Researcher: The target is an Lrp/AsnC ligand binding domain-containing protein from Hyphomicrobiales: MNCVFVQLRCKPGQAYKVADKIYEREIASELYSTSGDYDLLMKLYIPEGEDIGKFINDNILDIEGISRSLTTLTFKAF

The starting antibody Fv, numbered sequentially along each chain, is: VH: EVQLVESGGGLIQPGGSLRLSCAASGLTFSGNYMSWVRQAPGKGLEWVSVLGFAGSTKYAGSVKGRFTISRDNSKNTLYLQMNSLRAEDTAVYYCARLINFSALDVWGQGTTVTVSS VL: DIQMTQSPSSLSASVGDRVTITCRASQSVYEYLNWYQQKPGKAPKLLIYAASSLQSGVPSRFSGSGSGTDFTLTISSLQPEDFATYYCQQGFLVGRFTFGPGTKVDIK

Modeller: Every structure and every effect on binding here comes from computation rather than experiment.

Researcher: What would you expect from light Y30V, in CDR-L1?

Modeller: Expect stronger binding, probably. The tyrosine lies against target M1 and Y45, while valine keeps only Y45. Light F92 takes over M1 and gains a backbone hydrogen bond to target S29, and light L93 reaches target E26, though a few contacts elsewhere lapse. The smaller side chain may let CDR-L3 settle closer. This candidate becomes the parent.

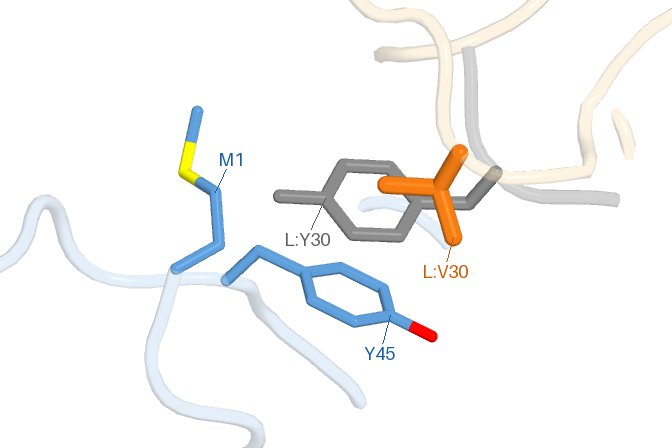
Light Y30V beside target M1 and Y45, with the old side chain gray, the new one orange and target residues blue. Only one of the repeated predictions is pictured each time, with dashes for its possible hydrogen bonds; the description keeps to bonds found in a majority of the models.

Researcher: True or false: heavy A54D + light L93D binds less tightly than the parent.

Modeller: True, it is predicted to bind far less tightly, with no reliable pose. Heavy A54, in CDR-H2, meets Y16, K17 and D20 on a target helix, and light L93, in CDR-L3, rests on target loop residues E26 and I27. Each aspartate would sit near an acid, so repulsion at either site is plausible.

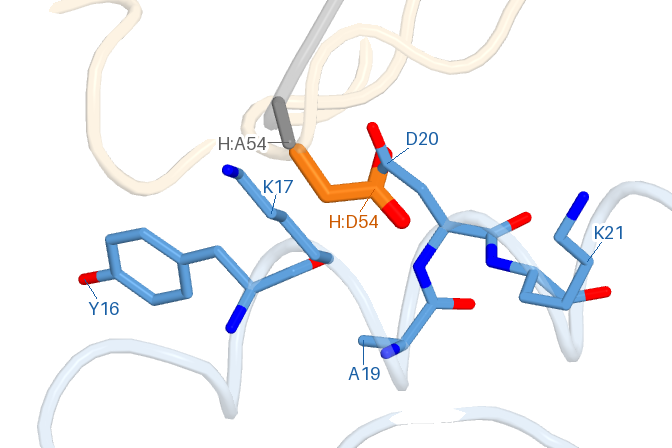
Heavy A54D, laid onto the parent's pose, near target Y16, K17 and D20.

Researcher: Would heavy F101Y + light V30W be preferred over the parent?

Modeller: No, the parent is predicted to bind far better, and the candidate has no dependable placement. In the parent, heavy F101 of CDR-H3 touches target E30, and light V30 touches target Y45. Either the added hydroxyl or the bulky indole might be hard to accommodate.

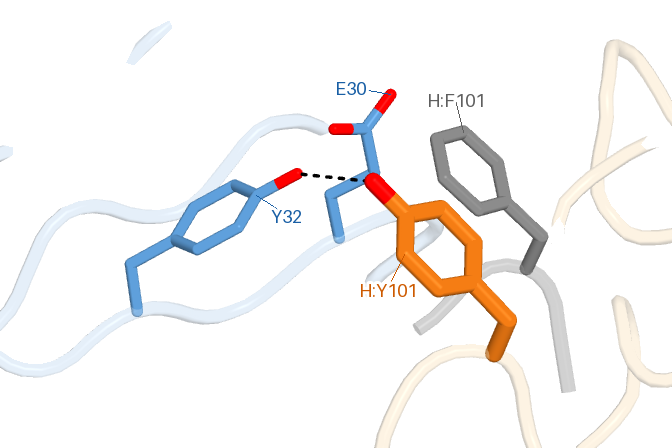
Heavy F101Y near target E30 and Y32.

Researcher: Does the antibody bind better with light V30F alone?

Modeller: No, much worse in the prediction. Valine's contact with target Y45 gives way to an uncertain pose. Valine now outperforms both tyrosine and phenylalanine, suggesting that a compact group suits this spot. The contacts don't explain why the original tyrosine allows a pose when phenylalanine does not.

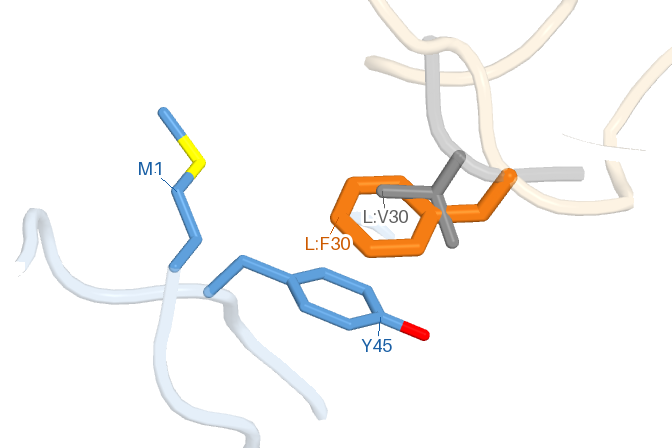
Light V30F beside target M1 and Y45.

Researcher: Weaker or stronger with heavy Y33F + A54F?

Modeller: Predicted weaker. Heavy F33, in CDR-H1, still meets target Y23 but lacks the hydroxyl that bonded to target D20. Heavy F54 keeps target Y16, K17 and its backbone bond to D20, but stops packing against D20, and heavy S56 loses its backbone bond there. Heavy F53 gains some packing, which apparently cannot make up for the lost hydrogen bonds.

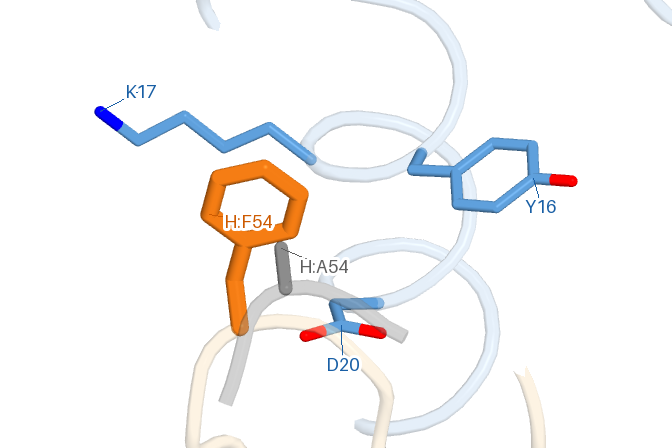
Heavy A54F with target Y16, K17 and D20.

Researcher: What would you expect from heavy N100R + light F92H?

Modeller: Expect much weaker binding, with no settled pose. Heavy N100, in CDR-H3, bonds to the backbone of target L31 and touches target Y32. Light F92 covers target M1 and Y45 and bonds through its backbone to S29. Arginine may be too long for the first role, or histidine too polar for the second.

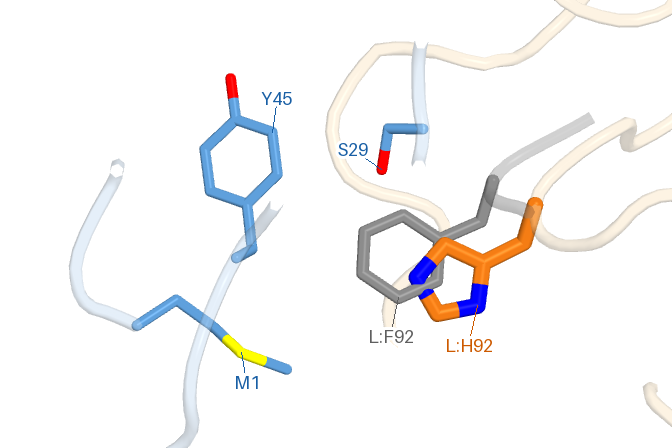
Light F92H, overlaid on the parent's pose, near target M1, S29 and Y45.

Researcher: True or false: light L93I binds less tightly than the parent.

Modeller: True, and the predicted loss is large. Leucine lies against target E26 and I27, whereas the isoleucine candidate cannot be placed with confidence. The two are equally large and both hydrophobic, so branching next to the backbone may be what disturbs this loop.

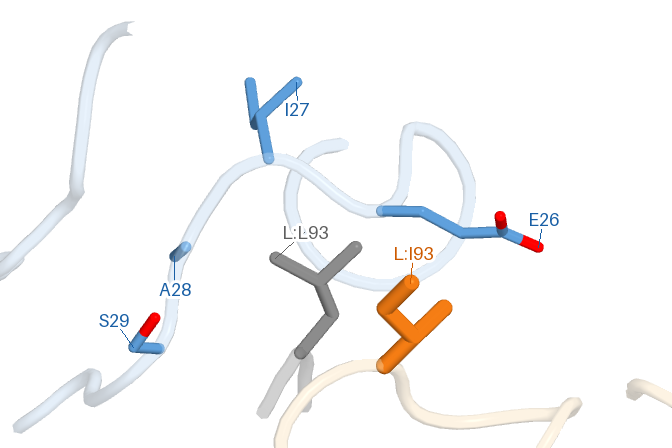
Light L93I beside target E26, I27, A28 and S29.

Researcher: Would heavy G55S + light V30S be preferred over the parent?

Modeller: No, the prediction strongly favors the parent and leaves the candidate's pose unresolved. Heavy G55 makes a backbone hydrogen bond to target D20, perhaps in a turn that is easiest for glycine. Serine at light 30 also offers target Y45 less hydrophobic surface than valine. Either could be responsible.

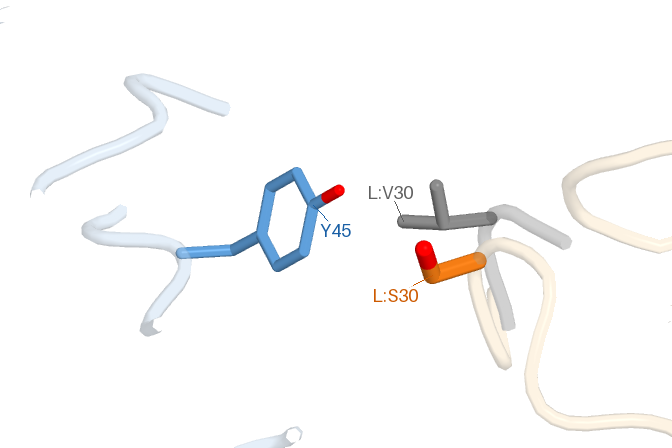
Light V30S, superimposed on the parent's pose, near target Y45.

Researcher: Does the antibody bind better with light L93R + V94I?

Modeller: Yes, predicted binding improves. Arginine keeps leucine's contacts with target E26 and I27 and adds a hydrogen bond to the I27 backbone, with its positive charge in an acidic neighborhood. Isoleucine keeps valine's contacts with target Y23, A28 and S29 and the backbone-to-backbone bond with A28, while trading E30 for hydrophobic L31. Either may contribute, and both pass into the new parent.

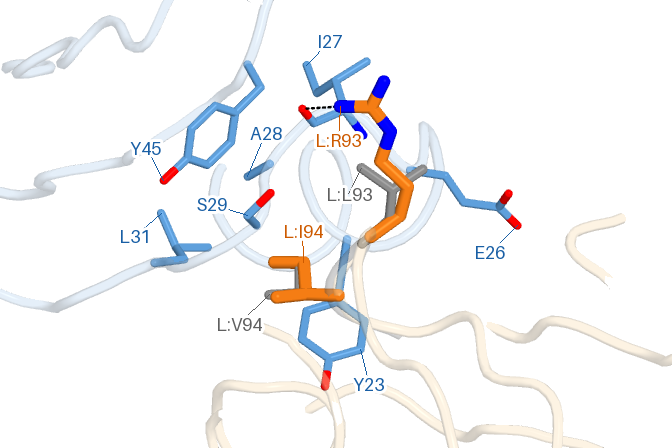
Light L93R and V94I with target Y23, E26, I27, A28, S29 and L31.

Researcher: Weaker or stronger with light R96S?

Modeller: Far weaker, as modelled, and without a trustworthy pose. This CDR-L3 arginine lies against target E26 and forms a salt bridge with it. Serine has neither the reach nor the charge, which suggests that the pairing is an important anchor.

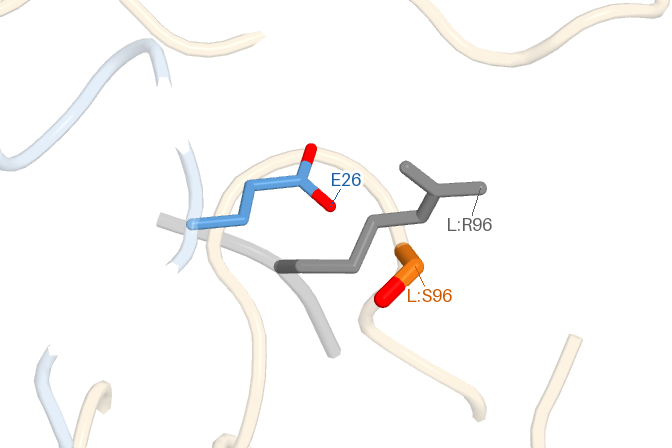
Light R96S, laid onto the parent's pose, near target E26.

Researcher: What would you expect from heavy L98F + light G95S?

Modeller: Expect weaker binding, likely. Heavy 98, in CDR-H3, only grazes target Y23 as either leucine or phenylalanine. Light G95 also grazes Y23, while serine packs against it and bonds to its backbone. These added contacts don't explain the decline, though strain within the binder's loops is possible.

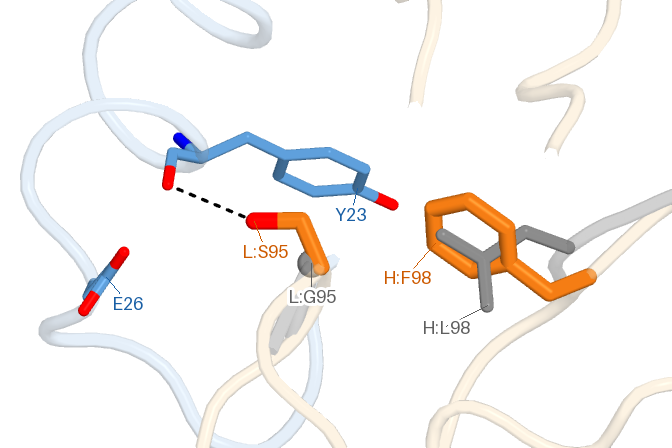
Light G95S and heavy L98F near target Y23 and E26.

Researcher: True or false: heavy A54Y + S56K binds less tightly than the parent.

Modeller: True, far less tightly by prediction, with no clear pose. Heavy A54 and S56 both fit against target D20 and bond to it through their backbones, and the serine also bonds to target E24. Lysine might seem suited to those acids, but two large side chains may crowd this close approach.

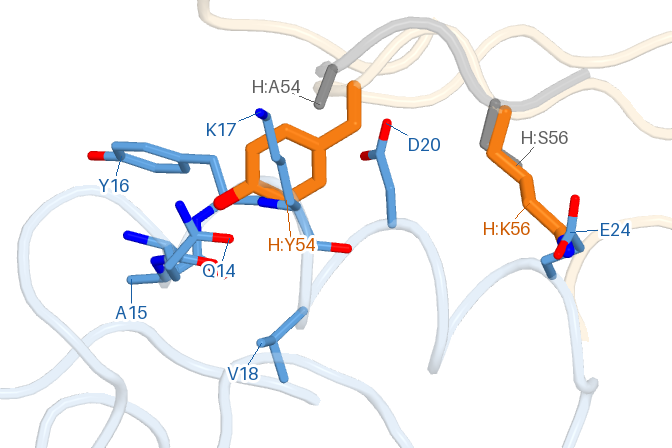
Heavy A54Y and S56K, overlaid on the parent's pose, near target Y16, K17, D20 and E24.

Researcher: Would heavy N100Y + light V30Y be preferred over the parent?

Modeller: No, the parent is expected to bind far better, and the candidate's placement is uncertain. Heavy N100 touches target E30 and Y32 and bonds to the L31 backbone, which a tyrosine may not manage. Light Y30 undoes the earlier favorable replacement beside target Y45, so the heavy replacement cannot be judged separately.

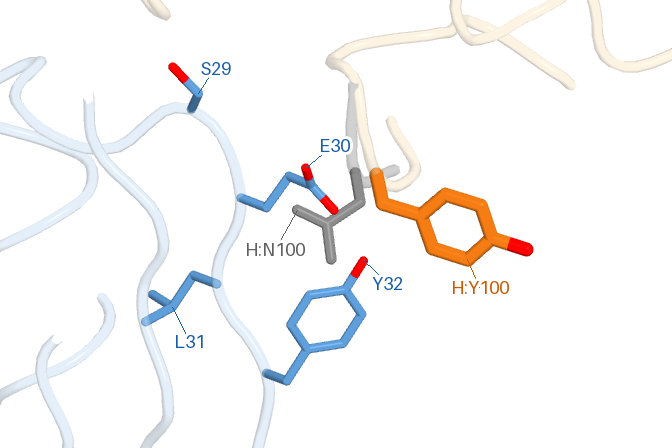
Heavy N100Y, superimposed on the parent's pose, near target S29, E30, L31 and Y32.

Researcher: Does the antibody bind better with heavy T57Y + light Y32V?

Modeller: No, the computed binding is much worse, and no convincing pose emerges. Heavy T57, in CDR-H2, only brushes target E24. Light Y32, in CDR-L1, spreads over target strand residues S29, E30 and Y45 and hydrogen-bonds to E30. Losing that ring and hydroxyl is the likelier cause, though it is not isolated.

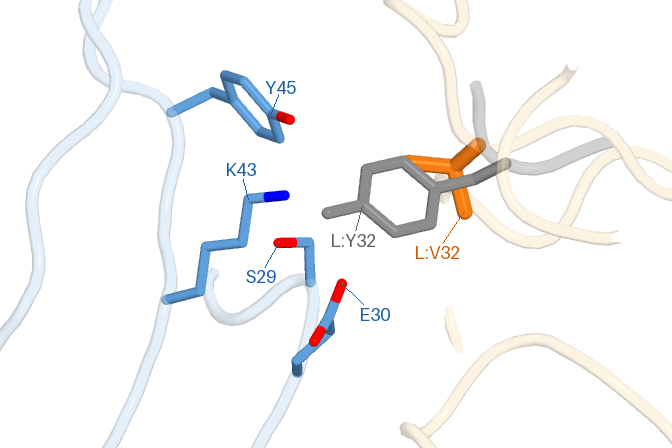
Light Y32V with target S29, E30, K43 and Y45.

Researcher: Weaker or stronger with heavy A54S + light G91N?

Modeller: Predicted stronger. Heavy S54 keeps the backbone bond to target D20 but loses alanine's packing against K17 and D20. Light 91, in CDR-L3, makes no steady target contact either way. Heavy V50 and K58 gain contact with target Y23, and heavy F53 with D20, while several backbone-mediated bonds to D20 disappear. A small resettling may help, but the contacts give no clear explanation. Both replacements carry forward.

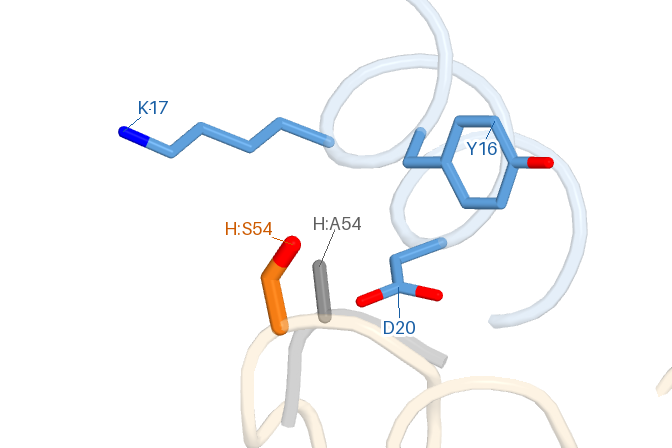
Heavy A54S beside target Y16, K17 and D20.

Researcher: What would you expect from heavy Y33G + light Y32F?

Modeller: Expect much weaker binding. Glycine gives up heavy Y33's hydrogen bond to target D20 and its packing on D20 and Y23. Light F32 retains contact with target S29, E30 and Y45 but cannot hydrogen-bond to E30. Heavy S56 also loses its bond to target E24, although heavy K58 gains one to that residue's backbone. Both tyrosines probably matter, in unknown shares.

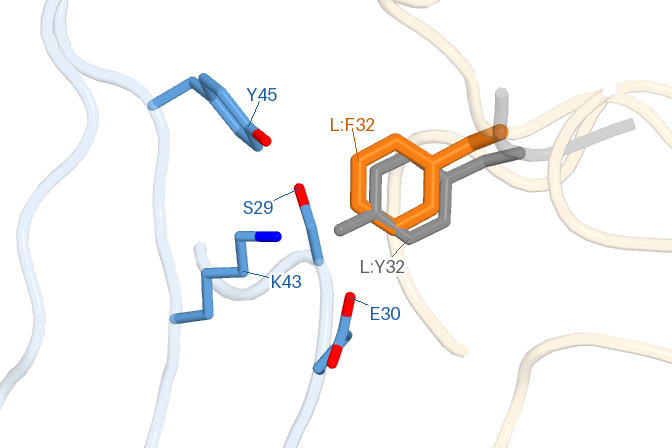
Light Y32F with target S29, E30, K43 and Y45.

Researcher: Which design is best overall?

Modeller: The one carrying heavy A54S and light Y30V + G91N + L93R + V94I. It is predicted to bind far better than the start, with a confidently modelled interface: VH: EVQLVESGGGLIQPGGSLRLSCAASGLTFSGNYMSWVRQAPGKGLEWVSVLGFSGSTKYAGSVKGRFTISRDNSKNTLYLQMNSLRAEDTAVYYCARLINFSALDVWGQGTTVTVSS VL: DIQMTQSPSSLSASVGDRVTITCRASQSVVEYLNWYQQKPGKAPKLLIYAASSLQSGVPSRFSGSGSGTDFTLTISSLQPEDFATYYCQQNFRIGRFTFGPGTKVDIK

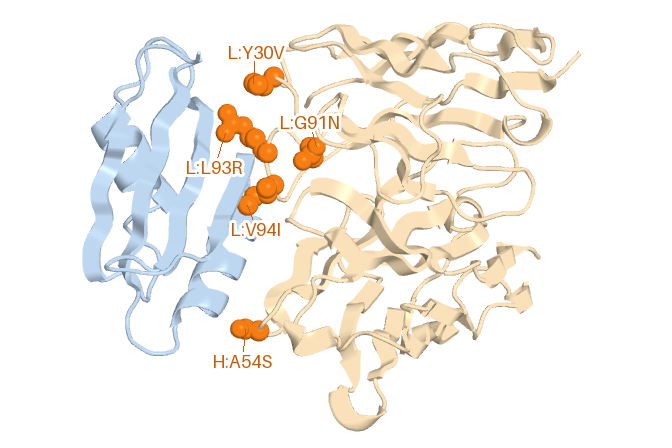
The final complex, with the target pale blue, the binder pale orange and side chains that differ from the start as orange spheres.

Researcher: What does this target want from a binder?

Modeller: Along its helix, the predictions favor hydrogen bonds to target D20 from heavy Y33 and the CDR-H2 backbone, with small residues at heavy 54 to 56. Target Y23 is covered by largely hydrophobic side chains, including heavy Y33, V50 and F101 and light I94.

At the target's loop, they favor positive, long side chains: light R96 and heavy K58 form salt bridges with E26, and light R93 reaches the I27 backbone. On the strands, they favor compact light V30 and aromatic light F92 against target Y45, with light Y32 bonding to E30.

The clearest things to avoid, from single replacements, are an aromatic ring at light 30, isoleucine at light 93 and loss of the light 96 arginine. Paired replacements also argue, less directly, against acids near target D20 and E26, bulk at heavy 54 and 56, large residues at heavy 100, and removing the hydroxyls of heavy Y33 and light Y32.